A minibinder against the sulfurtransferase subunit TusB

The target was the sulfurtransferase complex subunit TusB from Shewanella.

Target sequence: MNVLHHISTSTNQDNALAVCLAYVQQDDTIVLSGDAVYPLAQGLQQHDYLHQYSVKLIENDVVARGLSEHYQNHQLISYDEFVSLTLVHKKVISW

Starting binder sequence: SSSELRELLRPYLRALARRYGKFGDKFLEEIMRIYDDEFEDLSDDELERRIREIFAKYGIDSENAAETIINFFRNLRNQ

Folding the sequences together gives this model.
Amino acid sequence: MNVLHHISTSTNQDNALAVCLAYVQQDDTIVLSGDAVYPLAQGLQQHDYLHQYSVKLIENDVVARGLSEHYQNHQLISYDEFVSLTLVHKKVISW
Amino acid sequence: SSSELRELLRPYLRALARRYGKFGDKFLEEIMRIYDDEFEDLSDDELERRIREIFAKYGIDSENAAETIINFFRNLRNQ
Repeated sequence: MNVLHHISTSTNQDNALAVCLAYVQQDDTIVLSGDAVYPLAQGLQQHDYLHQYSVKLIENDVVARGLSEHYQNHQLISYDEFVSLTLVHKKVISW
Repeated sequence: SSSELRELLRPYLRALARRYGKFGDKFLEEIMRIYDDEFEDLSDDELERRIREIFAKYGIDSENAAETIINFFRNLRNQ
């Protein structure tokens, strides 16, 4: 049915996000953890995928990096919510 | 960095463990022991098998949770 896409690396580390966006479908969810919570460089990430898809970010990772002002509160999830997402989705793909 | 991924792995494991009651602490301990003692000596395929064996041992029937944890270990190796 729907897929949970998990990305934990920044775009400086690999192409995980770019590959994920080539496969993500409208009813899927993307979860960003670790260094993946860093915003993309100006002009690449601006508003497209964050507004096109259901995107969630691990709150502790965002706060630890000082990035709370970059994201809407409804996008931030706890580890408990992250576990819930993994258990309820049809499949998890880690890119 | 590997320390950041360890910090994500432990909280995810703890949150997952809370759903399985009295086995949760032992499950968490066994997964973290792989990280502490075996990780550098196991291939990716062997690591996946060990994680799945522990899931089976504690009756944790979630392929998605297993995949998520396996991914944390793969990312640690690539850091």

All structures and binding effects described here were predicted by computation, and none was measured in a laboratory.

The first mutant, P11W with F72Q, came out level with the starting design in the prediction. Tryptophan lay against target Y79 as proline had, while glutamine gave up the phenylalanine's contact with target H6. Binder A15, L16 and N64 also shed contacts, at no evident net cost. The starting design remained the incumbent, the base for further substitutions.

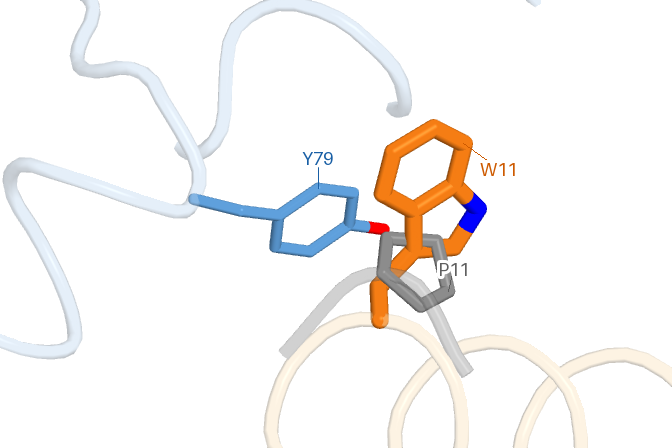
P11W beside target Y79, with the old side chain gray, the new one orange and target residues blue. Only one of the repeated predictions is pictured each time, with dashes for its possible hydrogen bonds; some don't hold up in repeat predictions, and the text doesn't count them.

With L16F, N71S and F72S, the modelled interaction got far weaker. The original side chains had rested on target V83, S94 and H6, respectively, and the mutant could not be placed reliably. Crowding at V83 or lost packing at the two small serines may have been responsible.

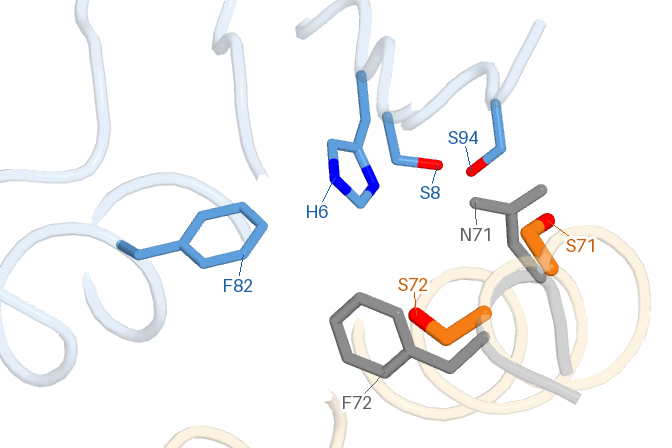
N71S and F72S overlaid on the incumbent's pose, with target H6, S8, F82 and S94.

Predicted affinity was lower for E4R, N64S and Q79N, and the binding geometry was uncertain. Binder E4 had formed a salt bridge with target R65, which arginine would be expected to repel. Binder N64 had hydrogen-bonded to the target backbone at T86, H89 and V92, a span probably beyond serine's reach.

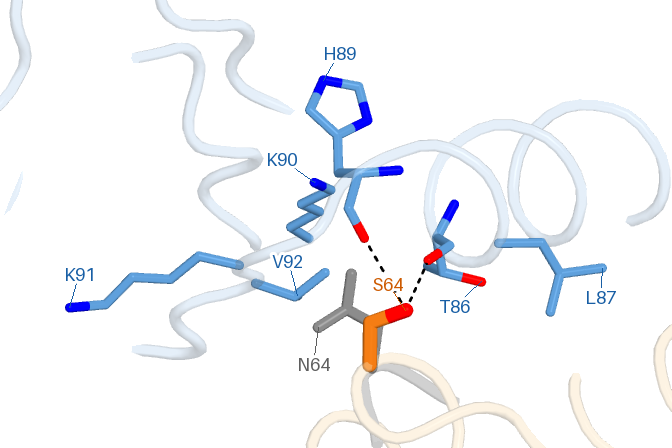
N64S with target T86, L87 and H89 through V92.

The mutant carrying L16V, R19P and E67S came out far behind in the prediction, with no dependable pose. Binder R19 had paired with target D80, hydrogen-bonded to S84 and lain across V83 and L87. Proline lacks that charge and reach, and it may also have distorted the binder's first helix.

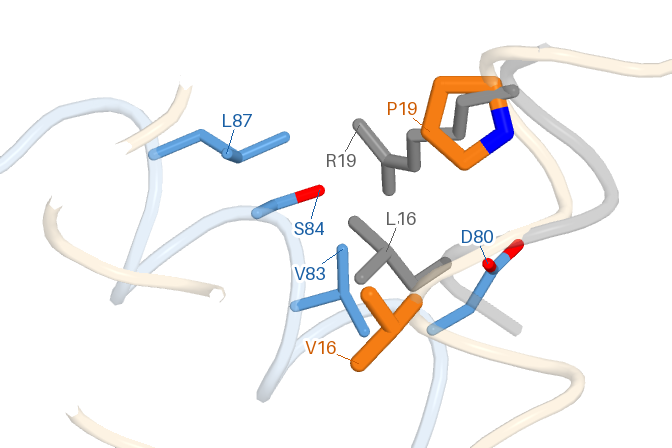
R19P and L16V overlaid on the incumbent's pose, with target D80, V83, S84 and L87.

E7L, Y12W and R18L made the modelled interaction much weaker and left its geometry unresolved. The ring of binder Y12 had nestled against target F82, V83 and T86, with a hydrogen bond to T86, and a larger indole may not have fitted. Leucine also could not keep the salt bridge from binder R18 to target D80.

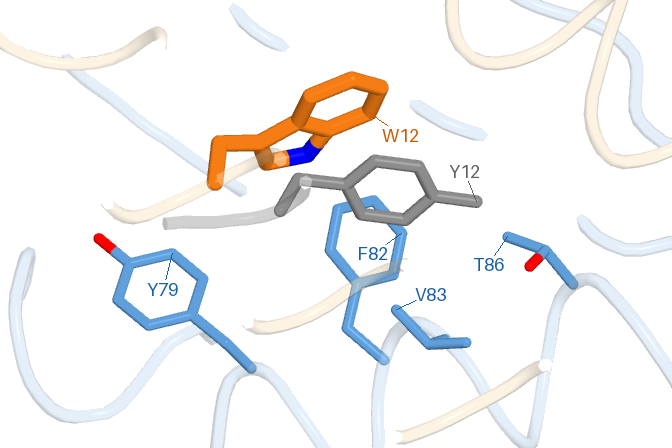
Y12W overlaid on the incumbent's pose, with target Y79, F82, V83 and T86.

For S1N, N64Y and N71T, predicted affinity was far lower, and no clear pose emerged. Binder S1 had made no lasting contact, so the likelier causes were a bulky ring replacing the backbone-binding amide of N64, or a branched threonine where N71 had met target S94.

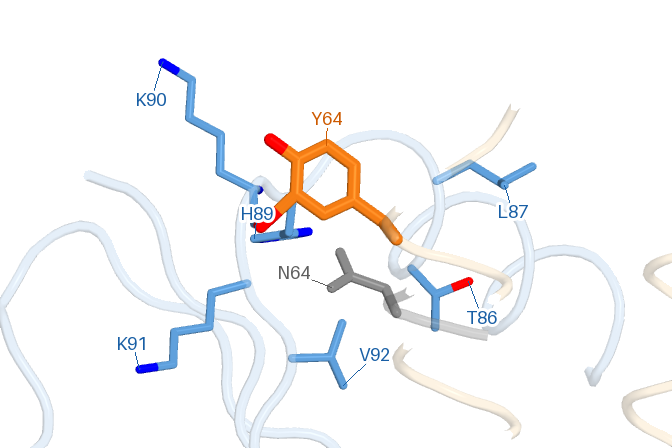
N64Y with target T86, L87 and H89 through V92.

The combination of P11G, E67R and Q79N came out ahead in the prediction and became the incumbent. Glycine only brushed target Y79, where proline had packed. Binder residue 67 shifted its glancing contact from target S94 to V92, and residue 79 still grazed target T9. These faint contacts did not explain the gain.

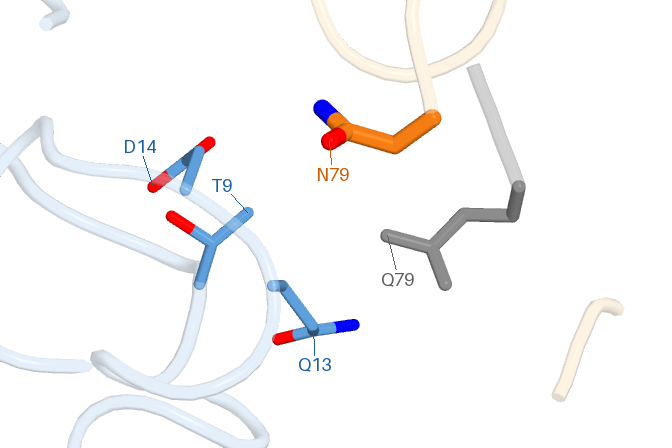
Q79N with target T9, Q13 and D14.

Adding R18K and N64Q gave a far weaker modelled interaction, without a trustworthy pose. Lysine kept the charge that had paired with target D80, and glutamine kept the amide that had bonded to the target backbone at T86 and H89. The loss suggested that length and shape mattered at one or both sites.

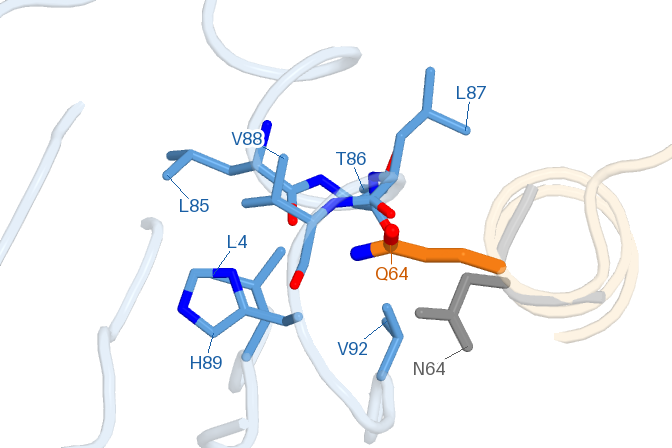
N64Q overlaid on the incumbent's pose, with target residues including T86, H89 and V92.

L16W with A65R fell far behind in the prediction, and its placement was doubtful. Binder L16 had packed against target V83, and A65 had just reached target L87. Much larger side chains may have held the binder away from this target helix.

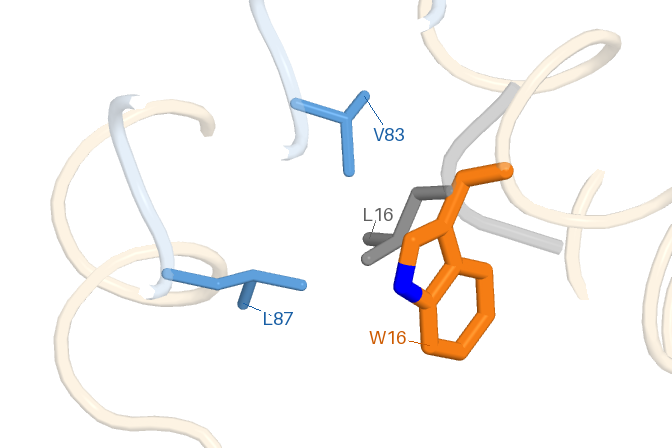
L16W overlaid on the incumbent's pose, with target V83 and L87.

Predicted affinity was much lower with L8N, G11Y and A15N, which yielded no settled arrangement. All three binder positions had faced target Y79, with L8 and A15 packed against it. Polar amides probably suited that aromatic surface poorly, and the added tyrosine may have crowded it.

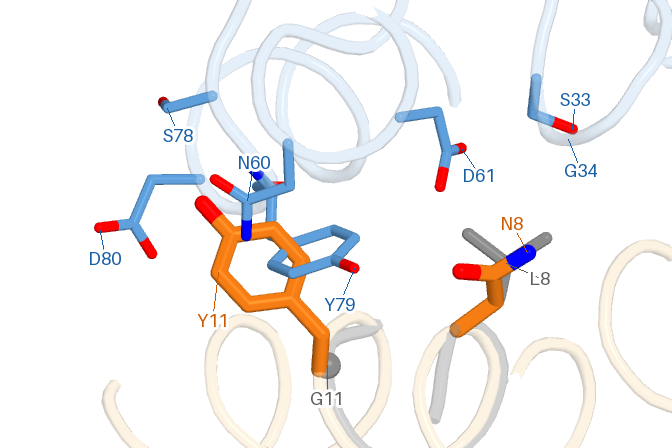
L8N and G11Y overlaid on the incumbent's pose, with target residues including S33, N60 and Y79.

G11A, Y20G and N79D left the modelled interaction far weaker and the pose undetermined. The old contacts explained little: binder G11 and N79 had only skimmed target Y79 and T9, and Y20 had no steady partner on the target. Glycine at position 20 may have destabilized the binder's own helix.

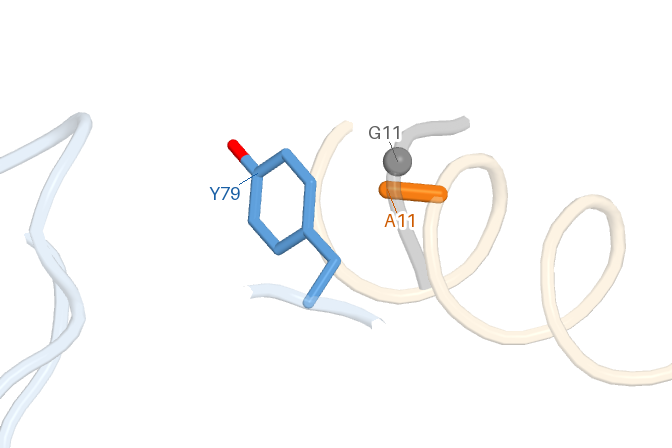
G11A beside target Y79.

The E4K, L8M and R19V mutant came out behind in the prediction. Lysine put a like charge beside target R65 in place of a salt bridge, and methionine lay on target S33 and G34 instead of Y79. Valine kept the arginine's contact with target L87 but lost those with V83 and S84, including the hydrogen bond. Any of these changes could have contributed.

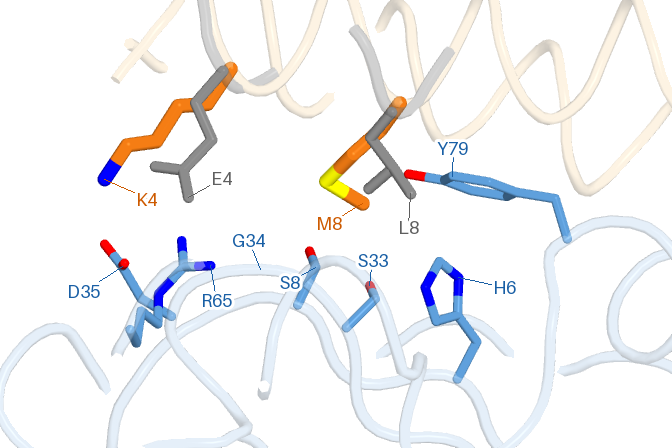
L8M and E4K with target residues including S33, G34, D35, R65 and Y79.

With E4N, G11H and Y20W, predicted affinity was lower. Asparagine hydrogen-bonded to target D35 and R65, histidine packed against target Y79, and tryptophan grazed target L87. The new contacts may not have repaid the loss of the salt bridge between binder E4 and target R65.

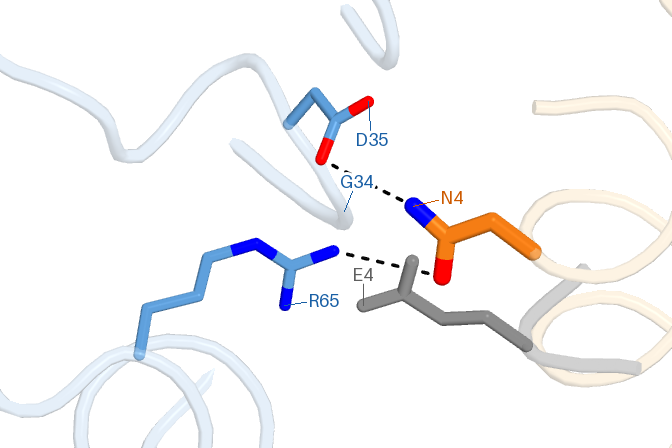
E4N with target G34, D35 and R65.

Pairing A15G with R19K weakened the modelled interaction greatly, and no reliable pose was found. Glycine removed the methyl group that had met target Y79 and D80, and may have loosened the helix. Lysine, though still positive, perhaps could not reproduce the arginine's fit over target V83, S84 and L87.

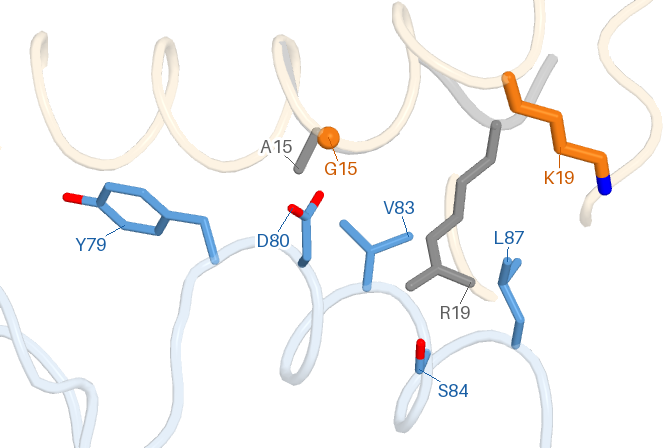
R19K and A15G overlaid on the incumbent's pose, with target Y79, D80, V83, S84 and L87.

The prediction put G11V with S62M far behind and left its orientation in doubt. The original residues had made only marginal contact with target Y79 and L87. Larger ones may have lacked room, although the contacts offered no firm explanation.

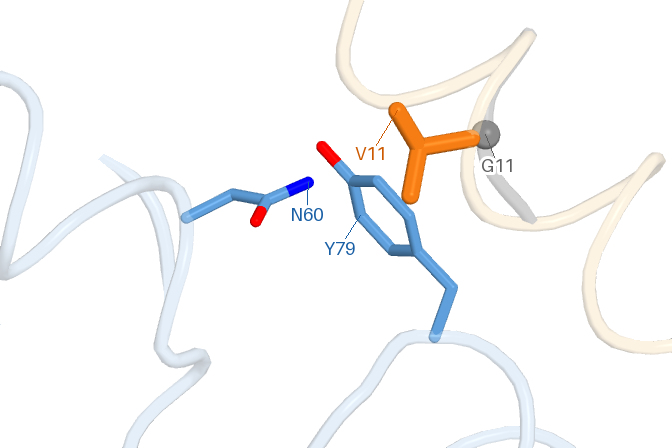
G11V overlaid on the incumbent's pose, with target N60 and Y79.

E4G, A15Q and N64P gave far lower predicted affinity and no well-defined complex. Glycine removed the charge facing target R65, glutamine added bulk against target Y79 and D80, and proline could donate no hydrogen bond to the target backbone. Each was a plausible cause.

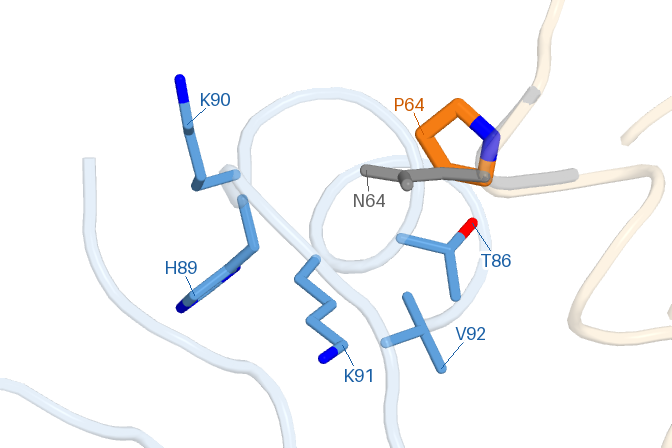
N64P overlaid on the incumbent's pose, with target T86 and H89 through V92.

The modelled interaction was much weaker for Y20T, N64F and T68L, and the binder's position was unclear. Phenylalanine could not supply the side-chain hydrogen bonds of binder N64, a likely cost. Leucine's effect, where threonine had lightly touched target T86 and V92, could not be separated from the rest.

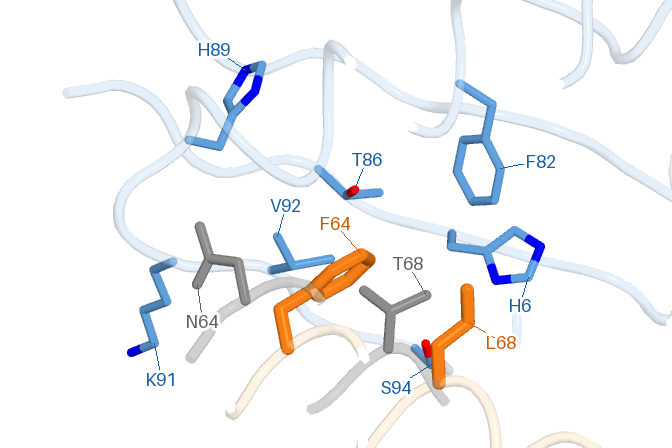
N64F and T68L with target residues including F82, T86, H89 and V92.

With E4D and R10I, predicted affinity was far higher, and this mutant became the incumbent. The shorter aspartate kept the salt bridge to target R65 and gained packing on G34, despite lying near the like charges of target D35 and D61. Binder R67 also settled against target V92. Position 10 had no steady target contact before or after, so a closer fit of the aspartate was the simpler inference, though isoleucine may have helped indirectly.

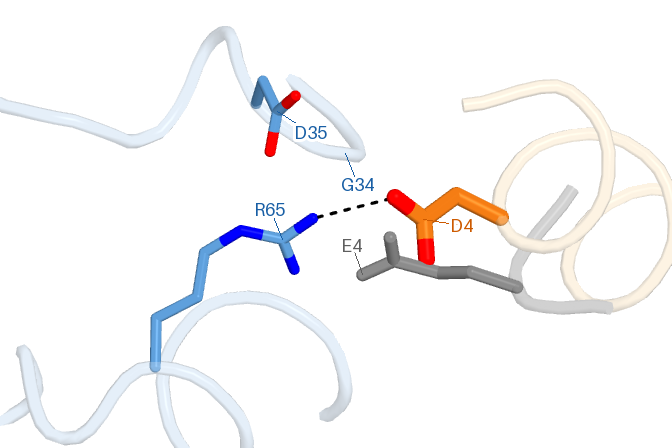
E4D with target G34, D35 and R65.

L5D, E7N and F72L made the modelled interaction stronger and were carried forward. Binder residue 5 lost a faint contact with target S8, and N7 grazed target N60 and Y79. Leucine only brushed target H6, whereas phenylalanine had packed on H6 and F82. Binder T68 now met target F82, while R67 lost its packing on target V92. The binder may have reseated slightly, but the contacts did not clearly account for the gain.

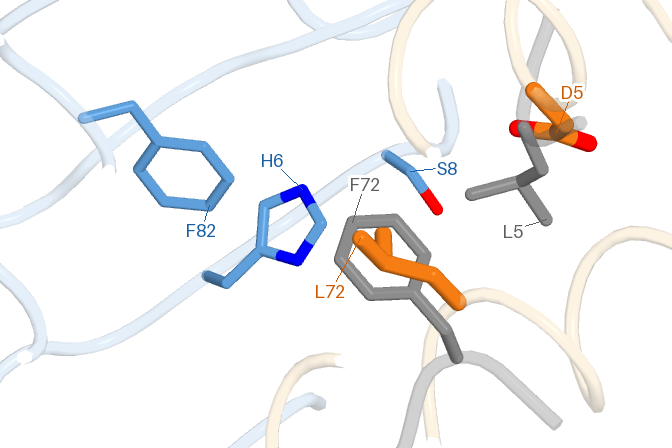
F72L and L5D with target H6, S8 and F82.

That mutant was the best design overall and stood far ahead of the start in the prediction. It carried E4D, L5D, E7N, R10I, P11G, E67R, F72L and Q79N.

Final binder sequence: SSSDDRNLLIGYLRALARRYGKFGDKFLEEIMRIYDDEFEDLSDDELERRIREIFAKYGIDSENAARTIINLFRNLRNN

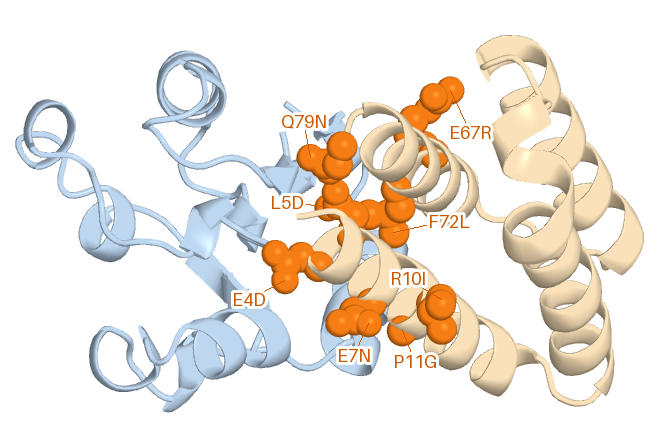
The final complex, with the target pale blue, the binder pale orange and side chains that differ from the start as orange spheres.

The predictions favored a binder that engaged TusB through its first and fourth helices. On the first, they favored a short acid at position 4 against target G34 and R65, leucine at 8 on target I58, Y79 and F82, and tyrosine at 12 for packing and a hydrogen bond to target T86. Alanine at 15 and leucine at 16 covered target V83, while arginine at 19 joined polar contacts at target D80 and S84 to packing on V83 and L87. On the fourth helix, asparagine at 64 bonded to the target backbone at T86 and H89, threonine at 68 rested on target F82 and T86, and asparagine at 71 bonded to target S94.

The predictions disfavored every mutant that removed the negative charge at binder position 4 or replaced binder L8, Y12, A15, L16, R18, R19 or N64, even conservatively. Because substitutions always came in groups, these preferences remained inferences. The predicted gains came from keeping that core, shortening the acid and varying the residues at the rim of the interface.